Researcher: What is the target, and what sort of site does it offer?

Modeller: It is a zinc-dependent phospholipase C family protein from a Candidatus Woesearchaeota archaeon, or possibly one domain of it. The site is mostly helical and mixes charged side chains with hydrophobic ones. All the structures and outcomes here are computed predictions, with no experimental check.

Researcher: The target sequence is: MKYLFLLIILLITPSAYAWKFETHQNIIETIYINLPQENQQSLNLTKLKEGSIIPDKDFKDNKKHHYPYSLTEAQKWLNNDTDLSINLGIASHYITDSFVAPHNIKKESYNLHSMFENQVKSYYPMVNCNNQTFTLIDLSKGVKNSKDWYVWLKTKDKKIPEKEVDEGAQFLFSIILNKLSATCKNLQAEVKEIPYFTANKIIFSFIVLSIGLYFLKN

The starting binder, a 121-residue nanobody, is: QVQLVESGGGSVQAGGSLRLSCAASGYTSSILVMAWFRQAPGKGDERVAVIIISSGSTNYADSVKGRFTISQDNAKNTVYLQMNSLKPEDTALYYCASRDPSSSGNSEYNWGQGTQVTVSS

Modelled complex:
């Protein structure tokens, strides 16, 4: 009974081109950590992460996850302040899925689509205070063509989906800063203790130091 | 510990209406999401309707859009599914489901026992 049920679910639910739950959660967590402390204190990270997966987990509205429909959905949720952390999370999903390269153009196998997305399942993006101001209308400029997909088919280079995640995260960071009327903060060179595992603490230390050194040079 | 109690199922002729209710109890935090799922004979589960409790925002499966309405009574932690213009294809076991926020950021659904809806020609 359970085996047959699980088999049916696996056969019914292949996603053509969308980020995995974990990727969405890693993006919004990265954004949260890079916000000024007052904004971190006014937001709830658990709710941000729950919201970031609602469109896939609860809505299952995959056709709305890409431009132009994602613009309408992102605007709707950004303009809803009833539970800001949930709604920012939901908006983040539509925004960042818009940066996924189309990768079902010629009906390539499900395994290839899944491999592309799995390369960033544990990836934490980079964001910085590079001062490019985006508005949500600029979402159309983040739309990818199939070039990234065909290069990836030849190389399987994880830097390709990682760059798409980074671009989406950077765009999202600008949008959230504007929504919160927040100033982009300077990151400390050393990472303070974080409630994550020791291994994650080491990873965050390298990320924070790299961002800090970048800003100090610029 | 979370309990979901459905009511309002039954038999009705095509074109008729039914109203399902789901009362939630036994939770210690705010409910994030409540939803209705259905399982027809020989088919997998289908998410029929969902509501984000804090905002009241709703989402529907294409198969029921315009015919079914999910609504909430915030004071009683109860959601309703108003089912209008019922078709034989709507015959299914209807499940209430809820999600609470979790520390992982990816909570699991809590499930009710289900209530049968049968639509005859």
């Amino acid at each position: 009974m359970k085996y047959l049920f699980l088999l049916i679910i696996l056969l019914i639910t292949p996603s053509a081109y969308a980020w995995k739950f974990e990727t969405h959660q890693n993006i919004i967590e990265t954004i949260y950590i890079n916000l000024p402390q007052e904004n971190q204190q006014s937001l709830n990270l658990t709710k941000l992460k729950e919201g970031s997966i609602i469109p896939d987990k609860d809505f299952k509205d995959n056709k709305k996850h890409h431009y132009p429909y994602s613009l309408t959905e992102a605007q709707k949720w950004l303009n809803n302040d009833t539970d800001l952390s949930i709604n920012l999370g939901i908006a983040s999903h539509y925004i960042t899925d818009s940066f996924v390269a189309p990768h079902n153009i010629k009906k390539e196998s499900y395994n290839l689509h899944s491999m592309f997305e799995n390369q960033v399942k544990s990836y934490y993006p980079m964001v910085n205070c590079n001062n490019q101001t985006f508005t949500l209308i600029d979402l159309s400029k983040g739309v990818k063509n199939s070039k990234d997909w065909y290069v990836w088919l030849k190389t399987k280079d994880k830097k390709i989906p990682e760059k798409e995640v980074d671009e989406g995260a950077q765009f999202l960071f600008s949008i959230i800063l504007n929504k919160l009327s927040a100033t982009c903060k300077n990151l400390q060179a050393e990472v303070k203790e974080i409630p994550y595992f020791t291994a994650n603490k080491i990873i965050f230390s390298f990320i924070v130091l790299s961002i800090g050194l970048y800003f100090l040079k610029n | 510990q979370v309990q979901l109690v459905e009511s309002g199922g039954g038999s009705v002729q095509a074109g008729g209406s039914l109203r399902l209710s789901c009362a939630a109890s036994g939770y210690t935090s705010s409910i994030l999401v409540m939803a209705w799922f259905r399982q027809a004979p020989g088919k997998g589960d289908e998410r029929v309707a969902v509501i984000i409790i804090s905002s009241g925002s709703t989402n529907y499966a294409d198969s029921v859009k315009g015919r079914f309405t999910i609504s909430q009574d915030n004071a009683k932690n109860t959601v309703y599914l108003q089912m209008n213009s019922l078709k034989p294809e709507d015959t299914a076991l209807y499940y209430c489901a809820s999600r609470d926020p979790s520390s992982s950021g990816n909570s699991e659904y809590n499930w009710g026992q289900g209530t049968q809806v049968t639509v005859s020609s």

Numbering runs sequentially along each chain, without an antibody scheme. How do the two meet?

Modeller: The binder's CDR3 loop lies against the target's Glu50, Lys57 and Asp58, with binder Arg99 forming salt bridges to both acids. Leu32 and Val33 of CDR1, and Val50 and Ile52 of CDR2, between them cover target Ile54, Asp58, Phe59 and Ile86. Framework Arg47 hydrogen-bonds to the target backbone at Asp58 and Phe59. Each mutant is compared with the incumbent, the best design so far.

Researcher: What does Ser55→Val do in CDR2?

Modeller: It is predicted to boost binding, and becomes the incumbent. Serine only grazes the target's Trp77, Asn80 and Thr82. Valine's contacts are also light, but extend to Asp83, Ile86 and Asn87. Nearby, binder Ile52 now rests against Trp77, and Ser54 gains a hydrogen bond to Asp83. A small branched side chain may suit this partly hydrophobic patch and help seat the loop.

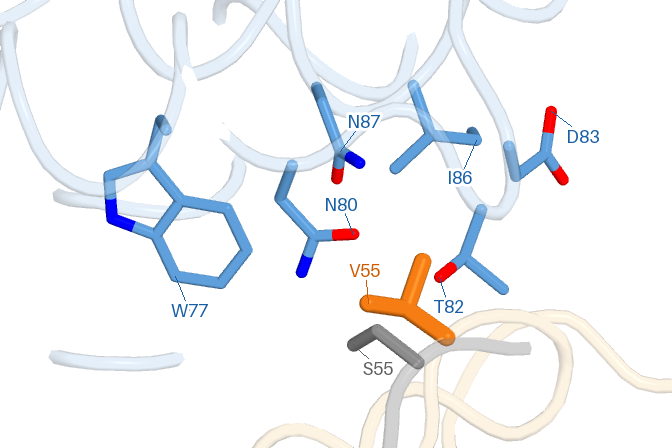
Ser55→Val near target Trp77, Asp83, Ile86 and Asn87, with the old side chain gray, the new one orange and target residues blue. In every panel, a dashed line is a polar contact in that particular model; some don't hold up in repeat predictions, and the text doesn't count them.

Researcher: And Gly105→Pro, in CDR3?

Modeller: That mutant ranks lower. Glycine's backbone hydrogen-bonds to target Gln25 and to the backbone of Glu50. Proline gives up those bonds, instead leaning on Phe21 and Glu22 and making a backbone bond to Lys57. Binder Asn106 also loses its backbone bond to Glu50 and its contact with Ile53, while Arg47 stops packing against Phe59. Proline has no amide hydrogen and restricts the backbone, so with these neighbors it probably costs more than its ring contributes.

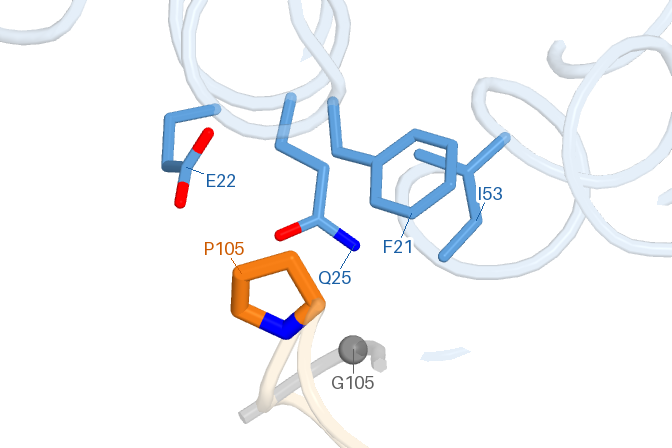
Gly105→Pro with target Phe21, Glu22, Gln25 and Ile53, the old binder overlaid on the new pose.

Researcher: Further along CDR3, how does Tyr109→Phe fare?

Modeller: It is predicted to bind more weakly. Tyrosine hydrogen-bonds to the target's Asp58, whereas phenylalanine merely brushes it. The only chemical difference is the hydroxyl, which points to that bond as the useful feature.

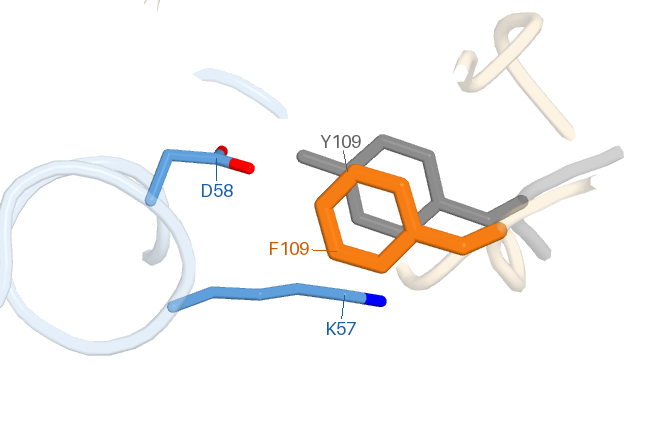
Tyr109→Phe beside target Lys57 and Asp58.

Researcher: What about Tyr109→His?

Modeller: This too is computed to be unfavorable. Histidine settles against target Lys57 and makes no bond to Asp58. It can donate a hydrogen bond, but is probably too short to put its donor where tyrosine does. The tyrosine stays.

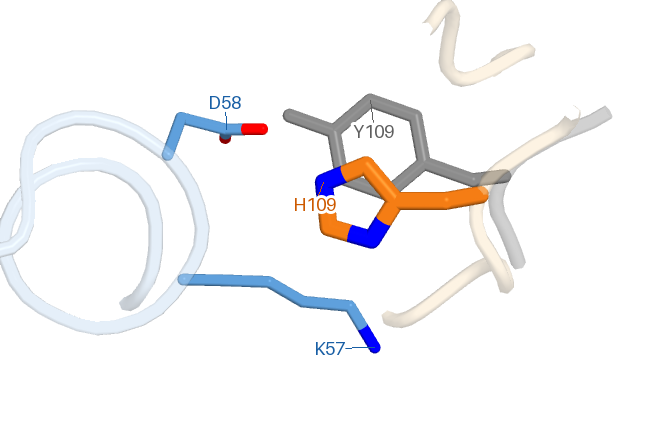
Tyr109→His beside target Lys57 and Asp58.

Researcher: Staying in CDR3, what happens with Asp100→Val?

Modeller: It ranks higher and is carried forward alongside Val55. Both side chains make only glancing contact with target Glu50, so the contacts don't explain the gain. Removing a negative charge near that glutamate might help, as might a change in the loop's preferred shape.

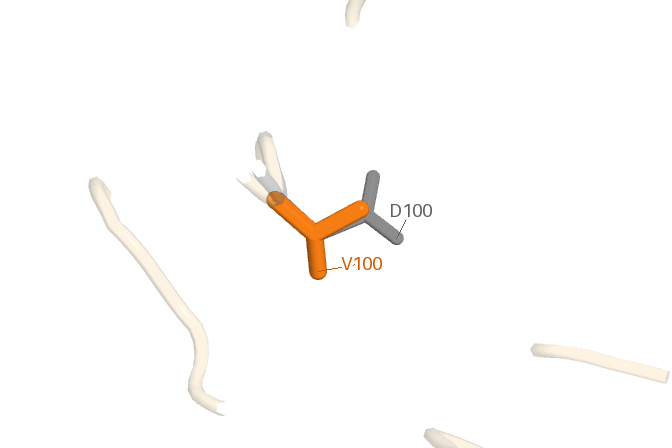
Asp100→Val, with no target residue close enough to be drawn.

Researcher: Suppose CDR3 takes Ser102→His, Ser104→Thr, Asn106→Gly and Tyr109→Asn together.

Modeller: The mutant ranks far lower, and its position on the target cannot be predicted reliably. In the incumbent, Ser102 bonds through its backbone to target Glu50, Ser104 skims Gln25 and Lys49, Asn106 contacts Ile53 and hydrogen-bonds to Lys57, and Tyr109 bonds to Asp58. Losing the tyrosine plausibly contributes, given its single mutants, but no one mutation can be blamed for the size of the drop.

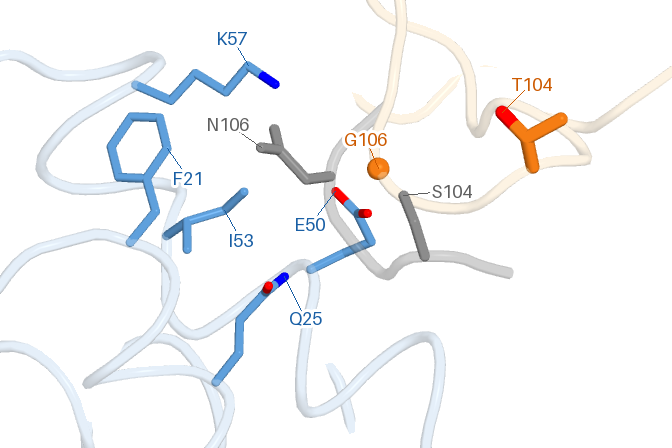
Asn106→Gly and Ser104→Thr with target Phe21, Gln25, Glu50, Ile53 and Lys57.

Researcher: Back in CDR2, what is the result of Ser54→Asp?

Modeller: It is predicted to diminish binding. Serine sits against target Asp83 and hydrogen-bonds to it. Aspartate gains a salt bridge to Lys47, and binder Val55 moves against Ile86, but the hydrogen bond gives way to a close approach of negative charges. That exchange apparently outweighs the salt bridge.

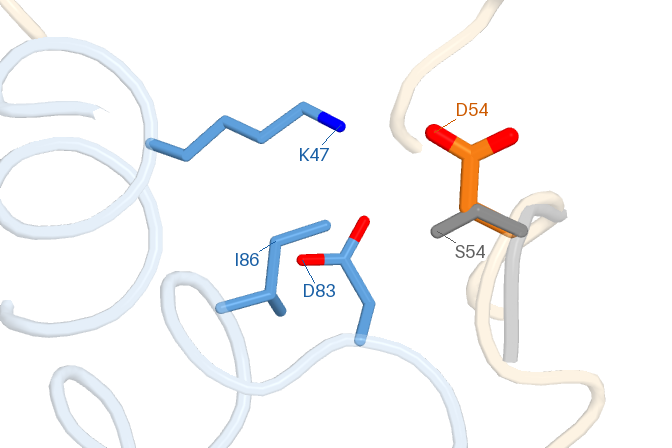
Ser54→Asp with target Lys47, Asp83 and Ile86, the old binder overlaid on the new pose.

Researcher: How does Ser107→Arg in CDR3 compare?

Modeller: Weaker binding is predicted. Here serine hydrogen-bonds to target Glu50 through its side chain, and to Glu50 and Lys57 through its backbone. Arginine retains only a faint contact with Lys57. Binder Val55 gains contact with Asn87, and Arg99 no longer has its charge close to Lys57, but these seem not to compensate. In this loop arrangement, serine's bonds probably help anchor CDR3.

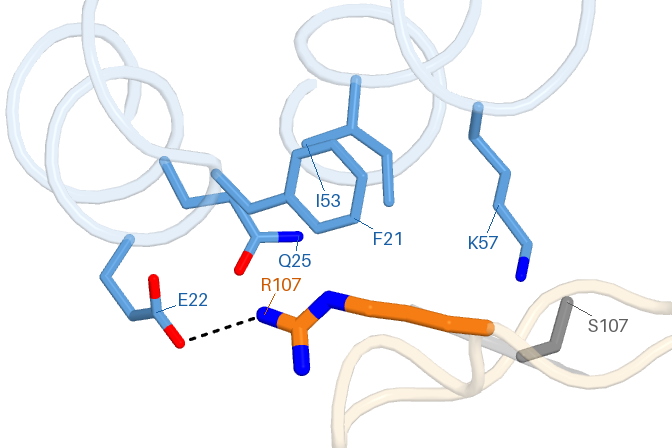
Ser107→Arg with target Phe21, Glu22, Gln25, Ile53 and Lys57, the old binder overlaid on the new pose.

Researcher: Take Val50→Lys in CDR2, with Arg99→Val, Ser102→His and Ser104→Trp in CDR3.

Modeller: That set is computed to be strongly unfavorable, and no trustworthy binding pose emerges. It removes the arginine that bridges target Glu50 and Asp58, and puts a charge where valine lay against Asp58 and Phe59. It also adds bulk at Ser102, whose backbone bonds to Glu50, and at Ser104, which skims Gln25 and Lys49. Any of these could hurt, and their effects cannot be separated.

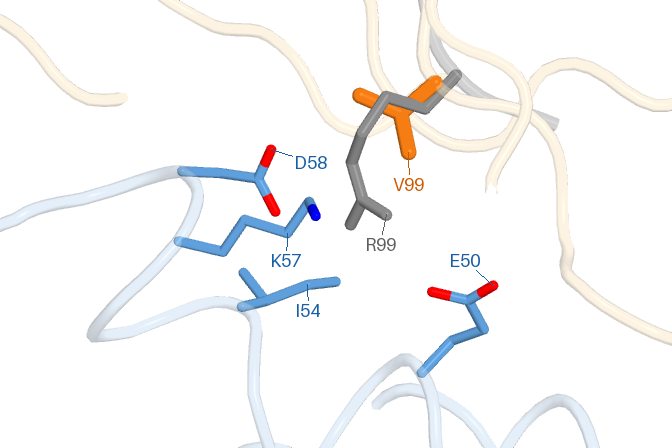
Arg99→Val with target Glu50, Ile54, Lys57 and Asp58, the mutant overlaid on the earlier design's pose.

Researcher: What of Ser57→Asp in CDR2, combined with Ser102→Lys, Asn106→Leu and Ser107→Gly?

Modeller: It ranks below the incumbent. Binder Asp57 keeps serine's contact with target Trp77 and adds a salt bridge to Lys76. Lys102 keeps the backbone bond to Glu50, and Ser104 gains one to Lys49. However, Leu106 trades asparagine's contacts with Ile53 and Lys57 for Phe21 and Gln25, and Gly107 retains only backbone bonding to Glu50. The lost hydrogen bonds may outweigh the gains, though no mutation is isolated.

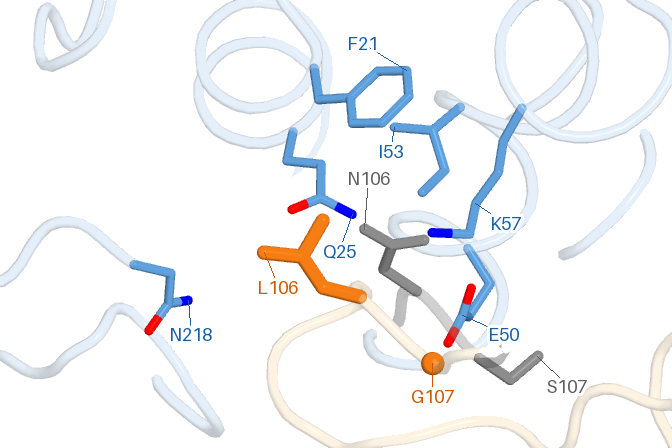
Asn106→Leu and Ser107→Gly with target Phe21, Gln25, Glu50, Ile53 and Lys57.

Researcher: And Ser29→Tyr in CDR1, with Pro101→Leu, Ser103→Gly and Gly105→Pro in CDR3?

Modeller: This mutant is predicted to bind more tightly, and all four mutations enter the incumbent. Pro101 only grazed target Thr46 and Glu50, while leucine lies against both and Lys47. Ser103 brushed Thr46, while glycine makes backbone bonds to Gln25 and Glu50. Pro105 replaces glycine's bond to Gln25 with packing against Glu22 and Gln25 and a backbone bond to Lys57. Position 29 has no stable target contact either way.

Elsewhere, binder Ser102 gains a side-chain bond to Glu50, and Val55 nestles against Ile86 and Asn87. Leu32 loses Ile86, and Asn106 loses its hold on Ile53 and Lys57.

Gly105→Pro was unfavorable alone, so its setting may matter: Gly103 now bonds to the partners that Gly105 had at the start. Still, the credit belongs to the set.

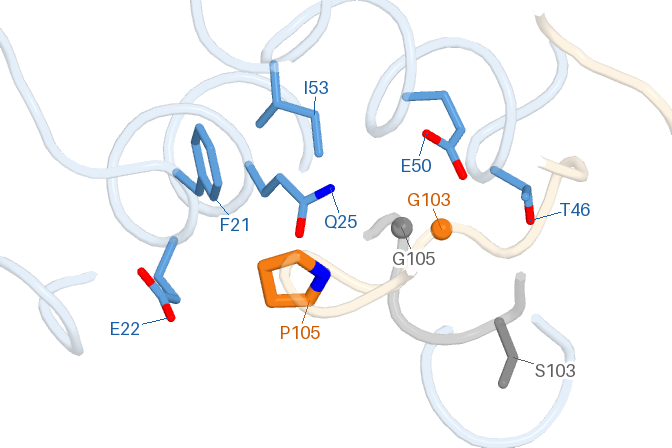
Gly105→Pro and Ser103→Gly with target Glu22, Gln25, Thr46 and Glu50, the old binder overlaid on the new pose.

Researcher: What does Ser107→Arg do in this background?

Modeller: Predicted binding is essentially unchanged, so serine stays. In this incumbent, Ser107 no longer bonds to target Glu50 and has only its backbone bond to Lys57, which arginine preserves. That may be why the same mutation was costly earlier: serine then had more to lose.

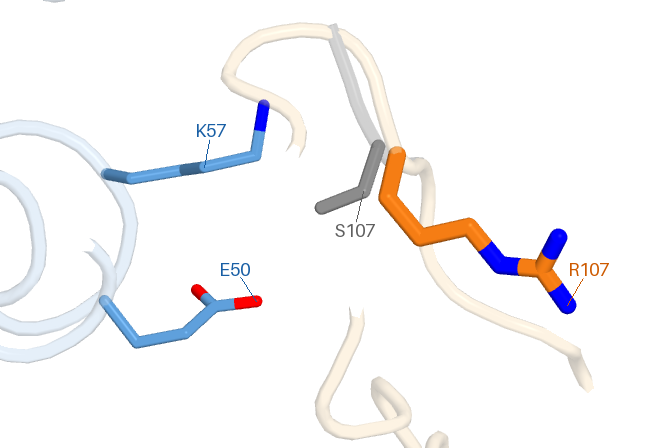
Ser107→Arg near target Glu50 and Lys57.

Researcher: And Ser107→Gln?

Modeller: It ranks about level with the incumbent and is not kept. Glutamine makes the same backbone bond to target Lys57, again suggesting that this side chain now matters little.

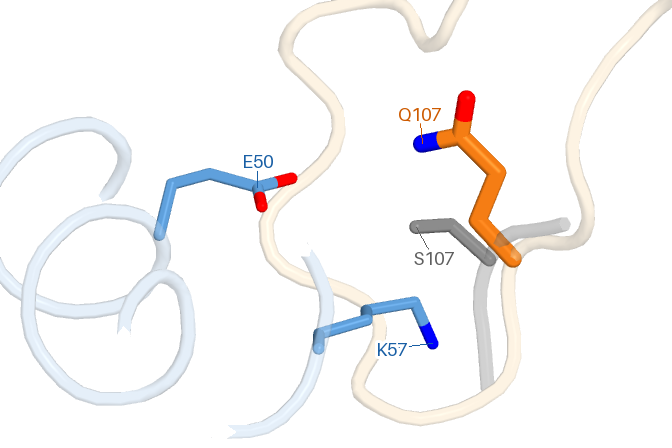
Ser107→Gln near target Glu50 and Lys57.

Researcher: How about Asn59→Met in CDR2?

Modeller: It is computed to be neutral, and asparagine remains. Either side chain rests on the target's Phe59. Binder Arg47 adds contact with Asp58, but neither that nor the greater hydrophobicity brings an evident benefit.

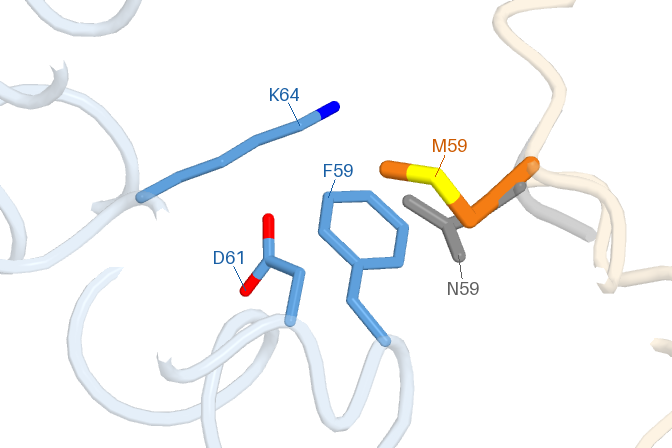
Asn59→Met near target Phe59, Asp61 and Lys64.

Researcher: What happens when Ser54→Ala and Ser57→Asp in CDR2 join Leu101→Glu and Asn106→His in CDR3?

Modeller: Together they are predicted to diminish binding. Ala54 cannot make serine's hydrogen bond to target Asp83. Glu101 keeps contact with Lys47 but loses leucine's contacts with Thr46 and Glu50, and Val55 loses Asn87. In return, binder Asp57 bridges to Lys76 while staying on Trp77, His106 hydrogen-bonds to Glu22, which asparagine only brushed, and Arg47 adds contact with Asp58. The losses at 54 and 101 are plausible causes, but the mutations are not separated.

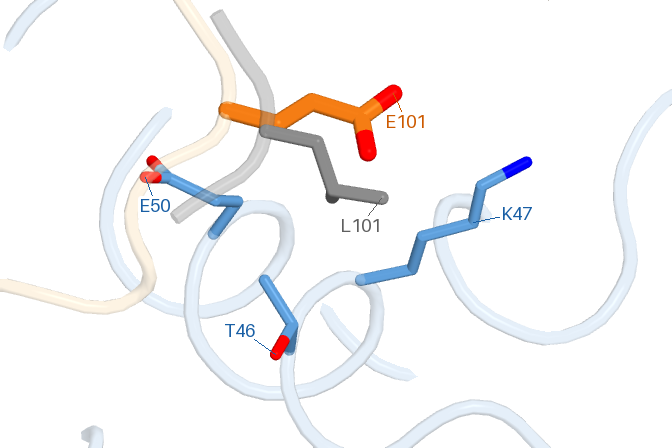
Leu101→Glu with target Thr46, Lys47 and Glu50.

Researcher: Which design comes out best overall?

Modeller: The one carrying Ser29→Tyr, Ser55→Val, Asp100→Val, Pro101→Leu, Ser103→Gly and Gly105→Pro. It ranks far higher than the starting nanobody, and its interface is predicted with confidence.

Its sequence is: QVQLVESGGGSVQAGGSLRLSCAASGYTYSILVMAWFRQAPGKGDERVAVIIISVGSTNYADSVKGRFTISQDNAKNTVYLQMNSLKPEDTALYYCASRVLSGSPNSEYNWGQGTQVTVSS

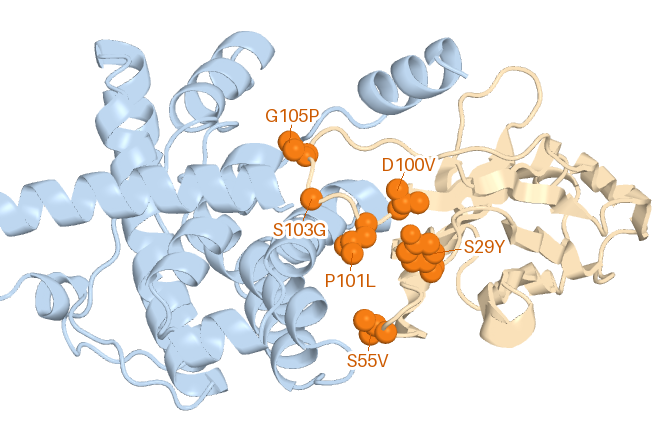
The final complex, with the target pale blue, the binder pale orange and side chains that differ from the start as orange spheres.

Researcher: So what does this target want from a binder?

Modeller: The predictions favor polar partners for its acids: binder Arg99 bridging Glu50 and Asp58, Tyr109 offering a hydroxyl to Asp58, and Ser54 bonding to Asp83. Around these, they favor hydrophobic side chains, with Leu32, Val33, Val50 and Ile52 across target Ile54, Asp58, Phe59 and Trp77, and Val55 against Ile86 and Asn87. In CDR3 they prefer valine to aspartate at 100 and, as a group, Leu101, Gly103 and Pro105 around Ser102, a stretch that bonds to Gln25, Glu50 and Lys57. Positions 59 and 107 then tolerate the replacements tried.

They disfavor an acid facing Asp83, losing the hydroxyl at 109, and introducing Pro105 alone. New salt bridges to target Lys47 or Lys76 bring no net predicted gain in mutants that also give up existing hydrogen bonds.